Minibinder substitutions against an IS66 family transposase

The target is an IS66 family transposase from Betaproteobacteria.

Target sequence: MVPLRRRSREFPAHLPREVVEHKPQGCDCPECGGRLRKLGEDASEMLDYVPGYFRVIRHVRPRLSCSRCAKVVQEAAPSRPIARGMAAAGLLAQVVVAKYADHTPLYRQAGIYRRAGIELDRATLASWVRESAALLQPLADAVGRYVREAQKIHTDDT

Starting binder sequence: MSEYREDYKEFKDIVRKKLGEEAAEEVDVEEKGRLFIYYLGNLLEAKVKEENGKIIFIDPETNKEISFEEFVEKVLEKFKQ

Computed backbone of the complex, before any changes:
């Protein structure tokens, strides 16, 4: 089934929202220096996790126009850990660490989240783990190099 | 200039000092940088929280705020074990 606009889900209304506004720096048109005024805004929501509960991050991007030259100004959407993904960094970190450090398999995680009111199927969680692991790999490699260099120093001393 | 951006610049500089330029380029002030920070915090079982756009690290053993540099050093010590 291919819905007309099914690239996002509405998250439960009872979850706390943190609104993050992305405005152009300054109040003046970059083209002519005229005053900017608000035309409207675009909003998108991401699901995040903090210890003990889910929250929603609501990214708001006002559309502004110059009163003098009519140029439209809008900040770009912030980057996401996973392109076009709904999961914010805290949720991705929770899923990855629970799987690998706390040995909580994804099917069990799905049950935990469902009891907290959030339906995340196993296939979605698996995709997040794969993509997050790829994003984290350069950091993991750098830490590994650091650890190996520290071990060489201790070995040489003995 | 927001306080939030200053915190990410400091974190990036510490990562560069300890782990090199390539690792520093992977941590930035966007949601990708948050993934790195929360992942590392979860591995330490440290509290990582945001208040007024500032990232705060709380040592779980002492319950005291620690600097970004001390946070990174604790991560690295955990991996040596």
């Amino acid at each position: 089934m291919v819905p007309l606009r099914r690239r996002s889900r509405e998250f439960p209304a009872h979850l706390p929202r943190e609104v993050v506004e992305h405005k152009p720096q300054g109040c003046d048109c970059p083209e002519c220096g005229g005053r900017l005024r608000k035309l409207g805004e675009d909003a998108s929501e991401m699901l995040d996790y903090v210890p003990g509960y889910f929250r929603v991050i609501r990214h708001v991007r006002p559309r502004l126009s110059c009163s003098r030259c009519a140029k439209v100004v809008q900040e770009a959407a912030p980057s996401r850990p996973i392109a076009r993904g709904m999961a914010a960094a805290g949720l991705l970190a929770q899923v990855v660490v629970a799987k690998y450090a706390d040995h909580t398999p994804l099917y069990r995680q799905a049950g935990i989240y469902r009891r907290a009111g959030i339906e995340l199927d196993r296939a979605t969680l698996a995709s997040w783990v794969r993509e997050s692991a790829a994003l984290l790999q350069p950091l993991a490699d750098a830490v590994g190099r650091y650890v190996r260099e520290a071990q060489k120093i201790h070995t040489d001393d003995t | 200039m927001s306080e939030y951006r200053e915190d990410y610049k400091e974190f990036k500089d510490i990562v560069r000092k300890k782990l090199g330029e390539e690792a520093a380029e992977e941590v930035d002030v966007e949601e990708k940088g948050r993934l790195f920070i929360y992942y590392l915090g979860n591995l330490l079982e440290a509290k990582v929280k945001e208040e007024n756009g500032k990232i705060i690290f709380i040592d779980p053993e002492t319950n005291k705020e620690i600097s970004f540099e001390e946070f990174v050093e604790k991560v690295l010590e955990k991996f040596k074990q």

All structures and outcomes described here are a model's predictions, and none has been checked by experiment.

Step 1. Glu30→Asp ranks lower than the starting design, which remains the running best. Binder Glu30, in helix 3, only grazes target Ser79, and with Asp the model cannot place the binder reliably. The substitution keeps the negative charge and removes one methylene group, and so faint an original contact does not explain the loss.

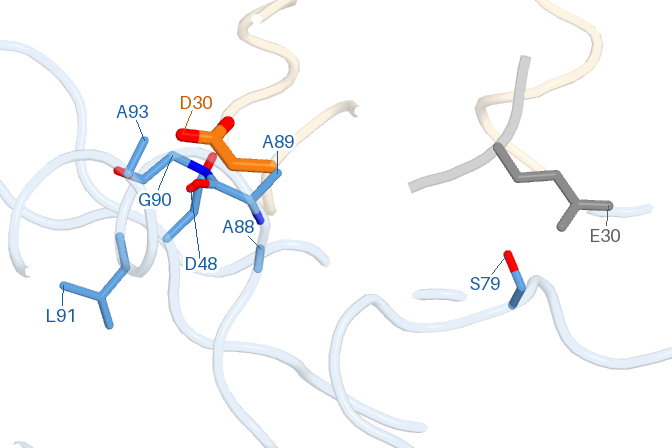
Glu30→Asp laid onto the earlier pose near target Ser79, Ala89 and Gly90, with the old side chain gray, the new one orange and target residues blue. The close-ups each come from a single predicted structure, whose polar contacts are dashed; the text goes by what most predictions agree on, which may be fewer bonds.

Step 2. With Ala23→Leu, predicted affinity increases greatly, and the variant becomes the running best. Ala23, in binder helix 2, hardly reaches target Ala142, whereas Leu rests against target Pro138, Leu139 and Ala142. The larger hydrophobic side chain probably fills space over this nonpolar stretch of helix. Elsewhere, binder Tyr39 gains contact with target Leu139, and binder Glu50 forms a salt bridge with target Arg55.

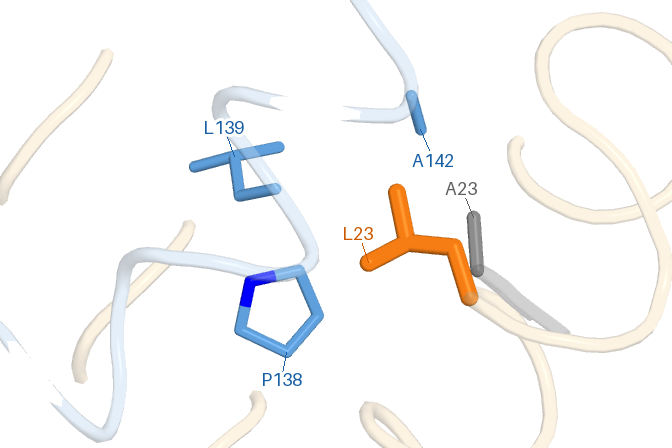
Ala23→Leu beside target Pro138, Leu139 and Ala142.

Step 3. Phe36→Tyr makes the design far less likely to bind, by the model, and is dropped. Phe36, in binder helix 3, lies against target Leu136 and Leu139, while the Tyr variant has no dependable placement. Tyr adds only a hydroxyl, which suggests that this hydrophobic site lacks either the room or a hydrogen-bond partner for it.

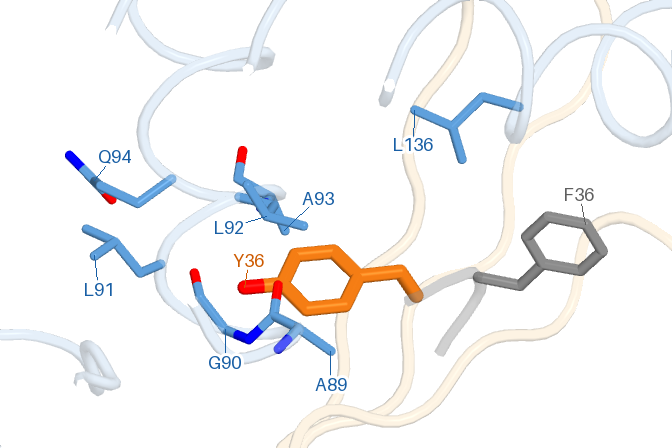
Phe36→Tyr laid onto the earlier pose, with target residues including Leu92, Ala93 and Leu136.

Step 4. Ile14→Val ranks about level with the running best, so Ile stays. Neither side chain at this position in binder helix 1 makes a lasting contact with the target, which is consistent with the removal of one carbon mattering little.

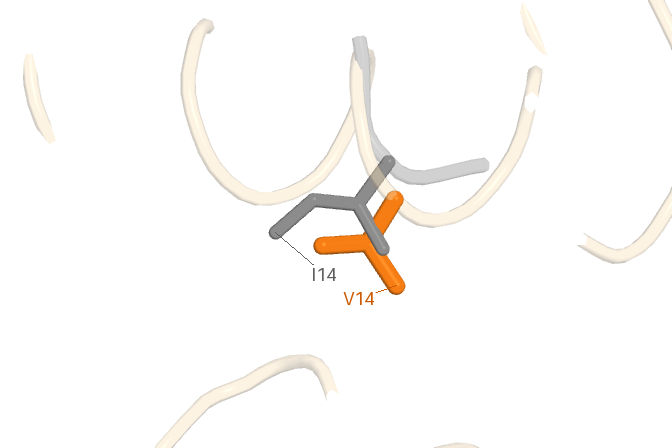
Ile14→Val, with no target residue close enough to be drawn.

Step 5. Met1→Gln decreases predicted affinity and is not kept. At the binder's N-terminus, Met brushes target Gln25, and Gln just as lightly brushes target Lys23. Farther away, binder Glu26 loses contact with target Pro138, and binder Glu50 comes near the like-charged target Glu18. These indirect changes may matter more than the faint terminal contact.

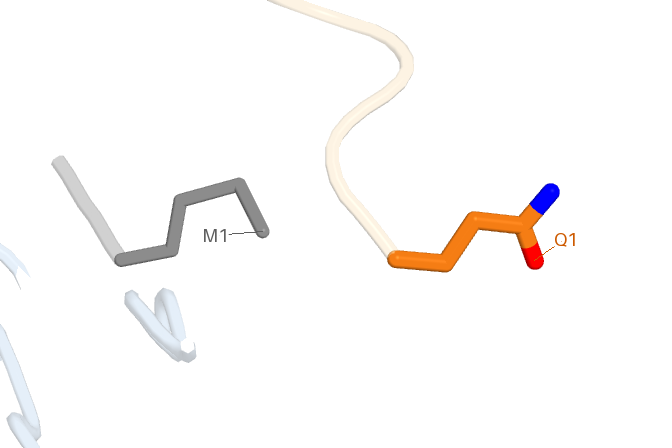
Met1→Gln, with the old binder laid onto the new pose and no target residue near enough to be drawn.

Step 6. Phe36→Tyr/Lys80→Ala ranks far lower, leaving the running best unchanged. Beforehand, binder Phe36 meets target Leu136 and Leu139, and Lys80, in binder helix 4, leans on target Tyr146. The model gives no trustworthy arrangement for the variant. Tyr36 alone causes a large drop in step 3 and could account for this one, so little can be said about Ala80.

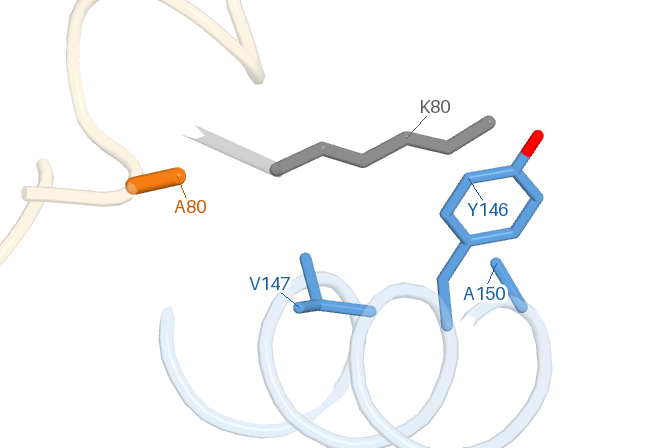
Lys80→Ala laid onto the earlier pose near target Tyr146, Val147 and Ala150.

Step 7. After Met1→Tyr, the design is far less likely to bind, by the model, and Met is retained. Binder Met1 has only a glancing contact with target Gln25, and the Tyr variant cannot be positioned with confidence. Both a polar and an aromatic replacement thus do worse than Met, although its direct contacts do not show why.

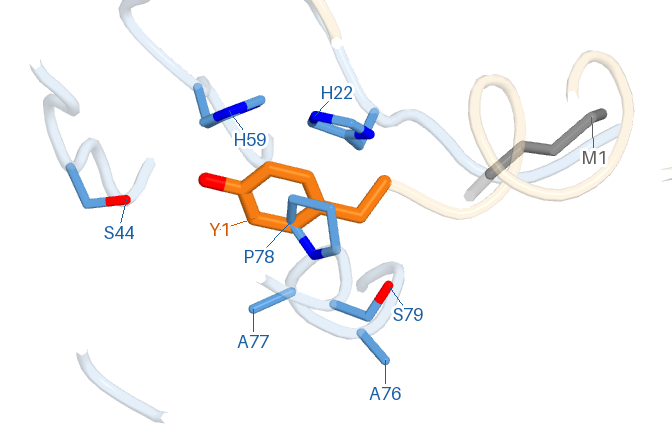
Met1→Tyr laid onto the earlier pose, with target residues including His22, His59 and Pro78.

Step 8. Glu3→Ile/Leu19→Phe sharply decreases predicted affinity, and neither substitution is kept. Glu3, in the binder's opening loop, has no stable target contact, while Leu19, in binder helix 1, sits against target Ala142, Val143 and Tyr146. The variant's placement is too uncertain to read new contacts. The cost could come from a hydrophobic residue in the loop, from the bulkier ring, or from both.

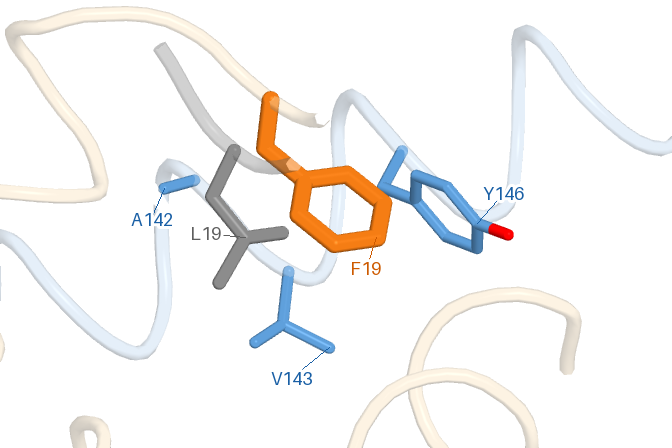
Leu19→Phe laid onto the earlier pose beside target Ala142, Val143 and Tyr146.

Step 9. Glu26→Lys ranks lower and is set aside. In binder helix 2, either side chain lies against target Pro138, but with Lys the contact between binder Tyr39 and target Leu139 disappears. The charge reversal may shift how the binder sits on this helix, though neither residue shows a charged partner.

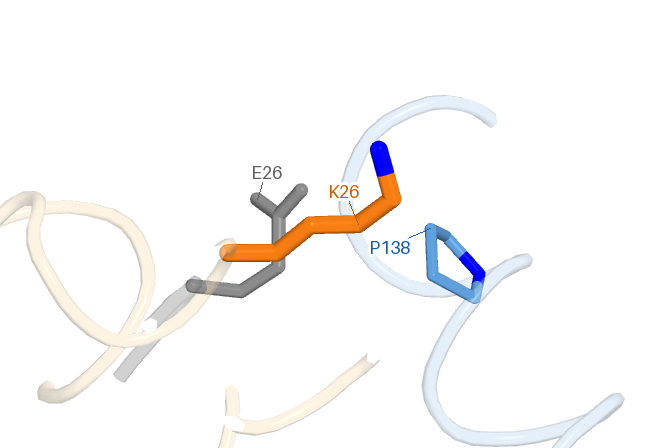
Glu26→Lys next to target Pro138.

Step 10. For Leu19→Phe/Lys80→Ala, predicted affinity decreases, so the running best stands. Binder Phe19 meets target Ala142, Val143 and Tyr146, just as Leu does. Binder position 80 trades its contact with target Tyr146 for a backbone hydrogen bond to target Gln151, and binder Tyr39 again parts from target Leu139. The lost nonpolar contact may outweigh the new bond, but neither substitution can be singled out.

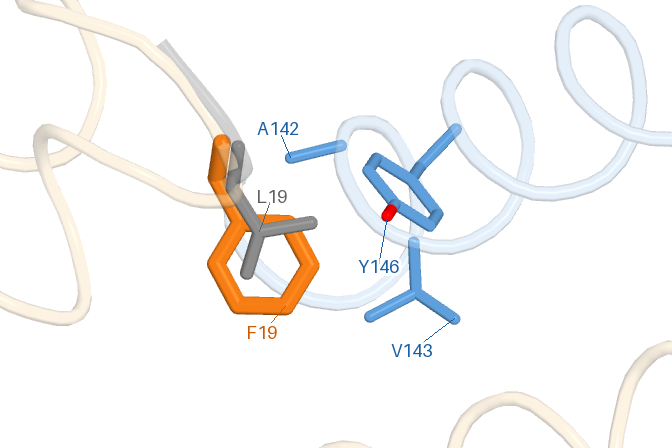
Leu19→Phe with target Ala142, Val143 and Tyr146.

Step 11. Glu26→Arg ranks far lower and is discarded. Binder Glu26 rests on target Pro138, whereas the Arg variant yields no reliable bound structure. Together with step 9, this suggests that a long, positively charged side chain suits the position poorly, with the bulkier guanidinium group tolerated less well than the amine of Lys.

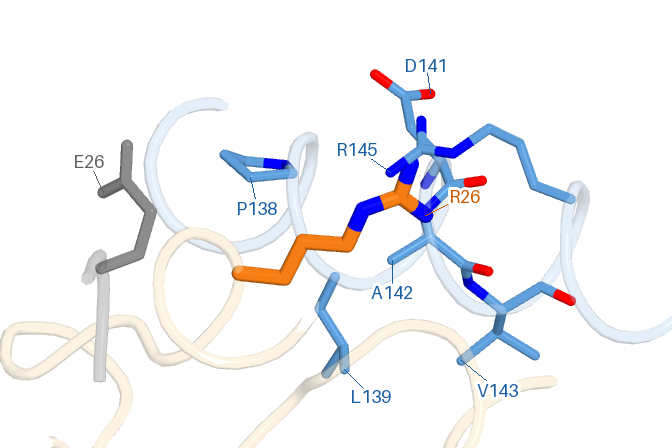
Glu26→Arg laid onto the earlier pose, with target residues including Pro138, Asp141 and Arg145.

Step 12. Leu19→Phe/Phe71→Leu is more likely to bind, by the model, and both substitutions join Leu23 in the running best. Binder Phe19 keeps the contacts with target Ala142, Val143 and Tyr146, while position 71, in binder helix 4, has no persistent target contact before or after. Binder Lys18 now reaches target Tyr146, and binder Val48 reaches target Pro51. Against that, binder Leu23 loses target Ala142, binder Tyr39 loses target Val96, and binder Glu45 approaches the like-charged target Asp102. Since Phe19 also appears in two lower-ranking pairs, the smaller Leu71 may make room for its ring within the binder, but neither substitution is tested alone.

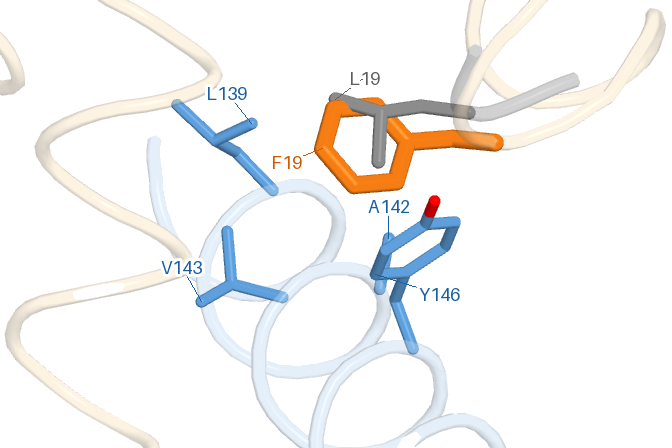
Leu19→Phe among target Leu139, Ala142, Val143 and Tyr146.

Step 13. Phe36→Tyr, made on the new running best, greatly decreases predicted affinity and is not carried forward. Binder Phe36 still contacts target Leu136 and Leu139, and with Tyr the model again settles on no convincing complex. The apparent intolerance of a hydroxyl here survives the changes at binder positions 19 and 71.

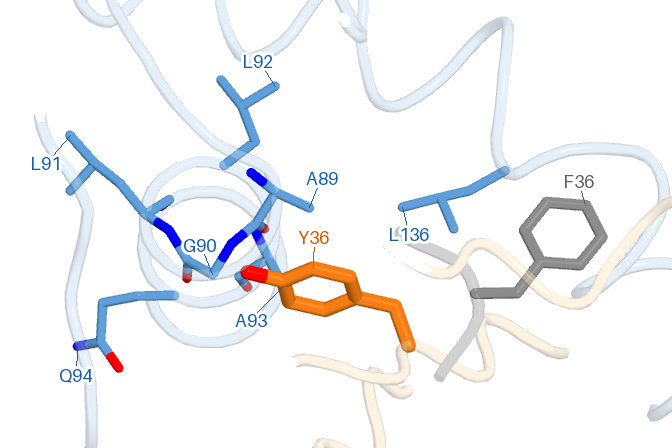
Phe36→Tyr laid onto the earlier pose near target Ala89 through Gln94 and Leu136.

Step 14. Asp28→Glu leaves the design far less likely to bind, by the model, so Asp remains. Asp28 lies in the loop between binder helices 2 and 3 without a consistent target contact, and the Glu variant has no secure placement. The contacts offer no explanation, though the shorter Asp may help shape the loop, as it often does in proteins.

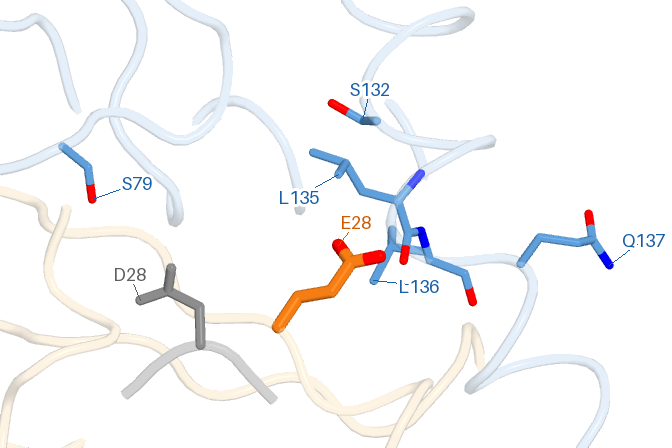
Asp28→Glu laid onto the earlier pose, with target residues including Ser79, Ser132 and Leu135.

Step 15. Glu31→Ser ranks higher and enters the running best. Glu31, in binder helix 3, lies along the target loop at Ser79, Arg80 and Pro81. Ser keeps those contacts and adds hydrogen bonds, to target Ser79 through both its backbone and its side chain, and to the backbone of target Arg80. Its small size probably lets the loop come close enough for this pairing. Binder Glu30 and Asn42 also gain hydrogen bonds to the backbones of target Ser79 and Ala93, respectively, and binder Arg5 meets target Pro78, while binder Leu35 loses target Leu92 and Ala93.

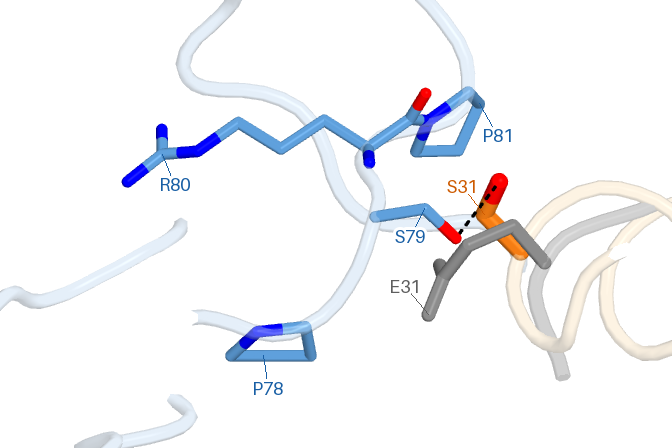
Glu31→Ser beside target Pro78, Ser79, Arg80 and Pro81.

Step 16. With Ser31→Asp, predicted affinity decreases, and Ser is kept. Binder Asp31 touches only target Pro81, without the hydrogen bonds to target Ser79 and Arg80. Binder Leu35 regains target Ala93, but binder Tyr4 loses target Val20, His22 and His59. Both acidic residues rank below Ser here, suggesting that the target loop prefers a small neutral hydroxyl to a carboxylate of either length.

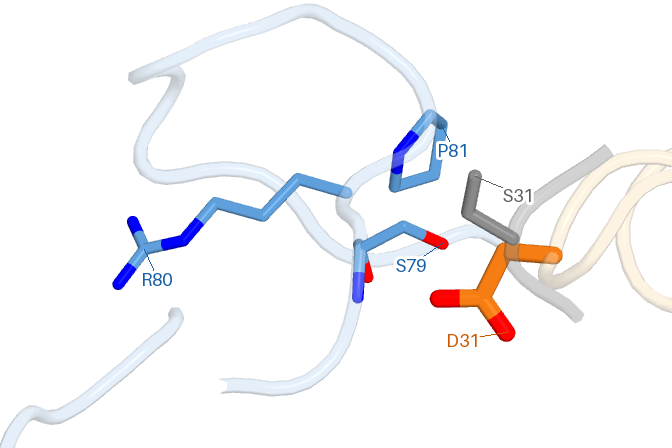
Ser31→Asp beside target Ser79, Arg80 and Pro81.

The best design overall comes from step 15 and carries Leu19→Phe/Ala23→Leu/Glu31→Ser/Phe71→Leu. It ranks far higher than the starting design, and its interface is predicted with confidence.

Final binder sequence: MSEYREDYKEFKDIVRKKFGEELAEEVDVESKGRLFIYYLGNLLEAKVKEENGKIIFIDPETNKEISFEELVEKVLEKFKQ

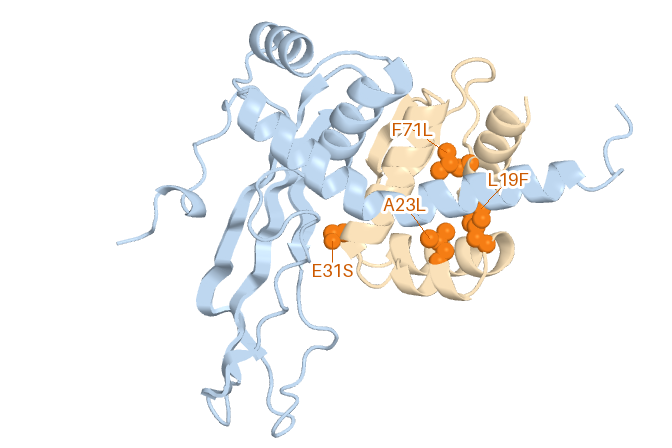
The whole final complex, with the target pale blue, the binder pale orange and the side chains that differ from the start as orange spheres.

The predictions favor a binder that covers the target's helical surface from Leu135 to Tyr146 with hydrophobic side chains. Binder Leu23 covers target Pro138 and Leu139, and binder Phe36 covers target Leu136 and Leu139, supported by binder Leu35, Tyr39 and Leu40. Binder Phe19 and Leu76 extend this cover to target Val143 and Tyr146, although Phe19 is favored only alongside Leu71 among the pairs tried. Binder Tyr38, Asn42 and Leu43, which are never varied, meet the target helix from Ala89 to Val97.

At the target loop from Ser79 to Pro81, the predictions favor a small, neutral hydrogen-bonding residue, Ser, at binder position 31. In the binder, they disfavor an acid at 31, a ring hydroxyl at 36 and Lys or Arg at 26. They also favor keeping binder Met1, Asp28 and Glu30, where every replacement tried lowers predicted affinity even though the original residue has little or no target contact at that step.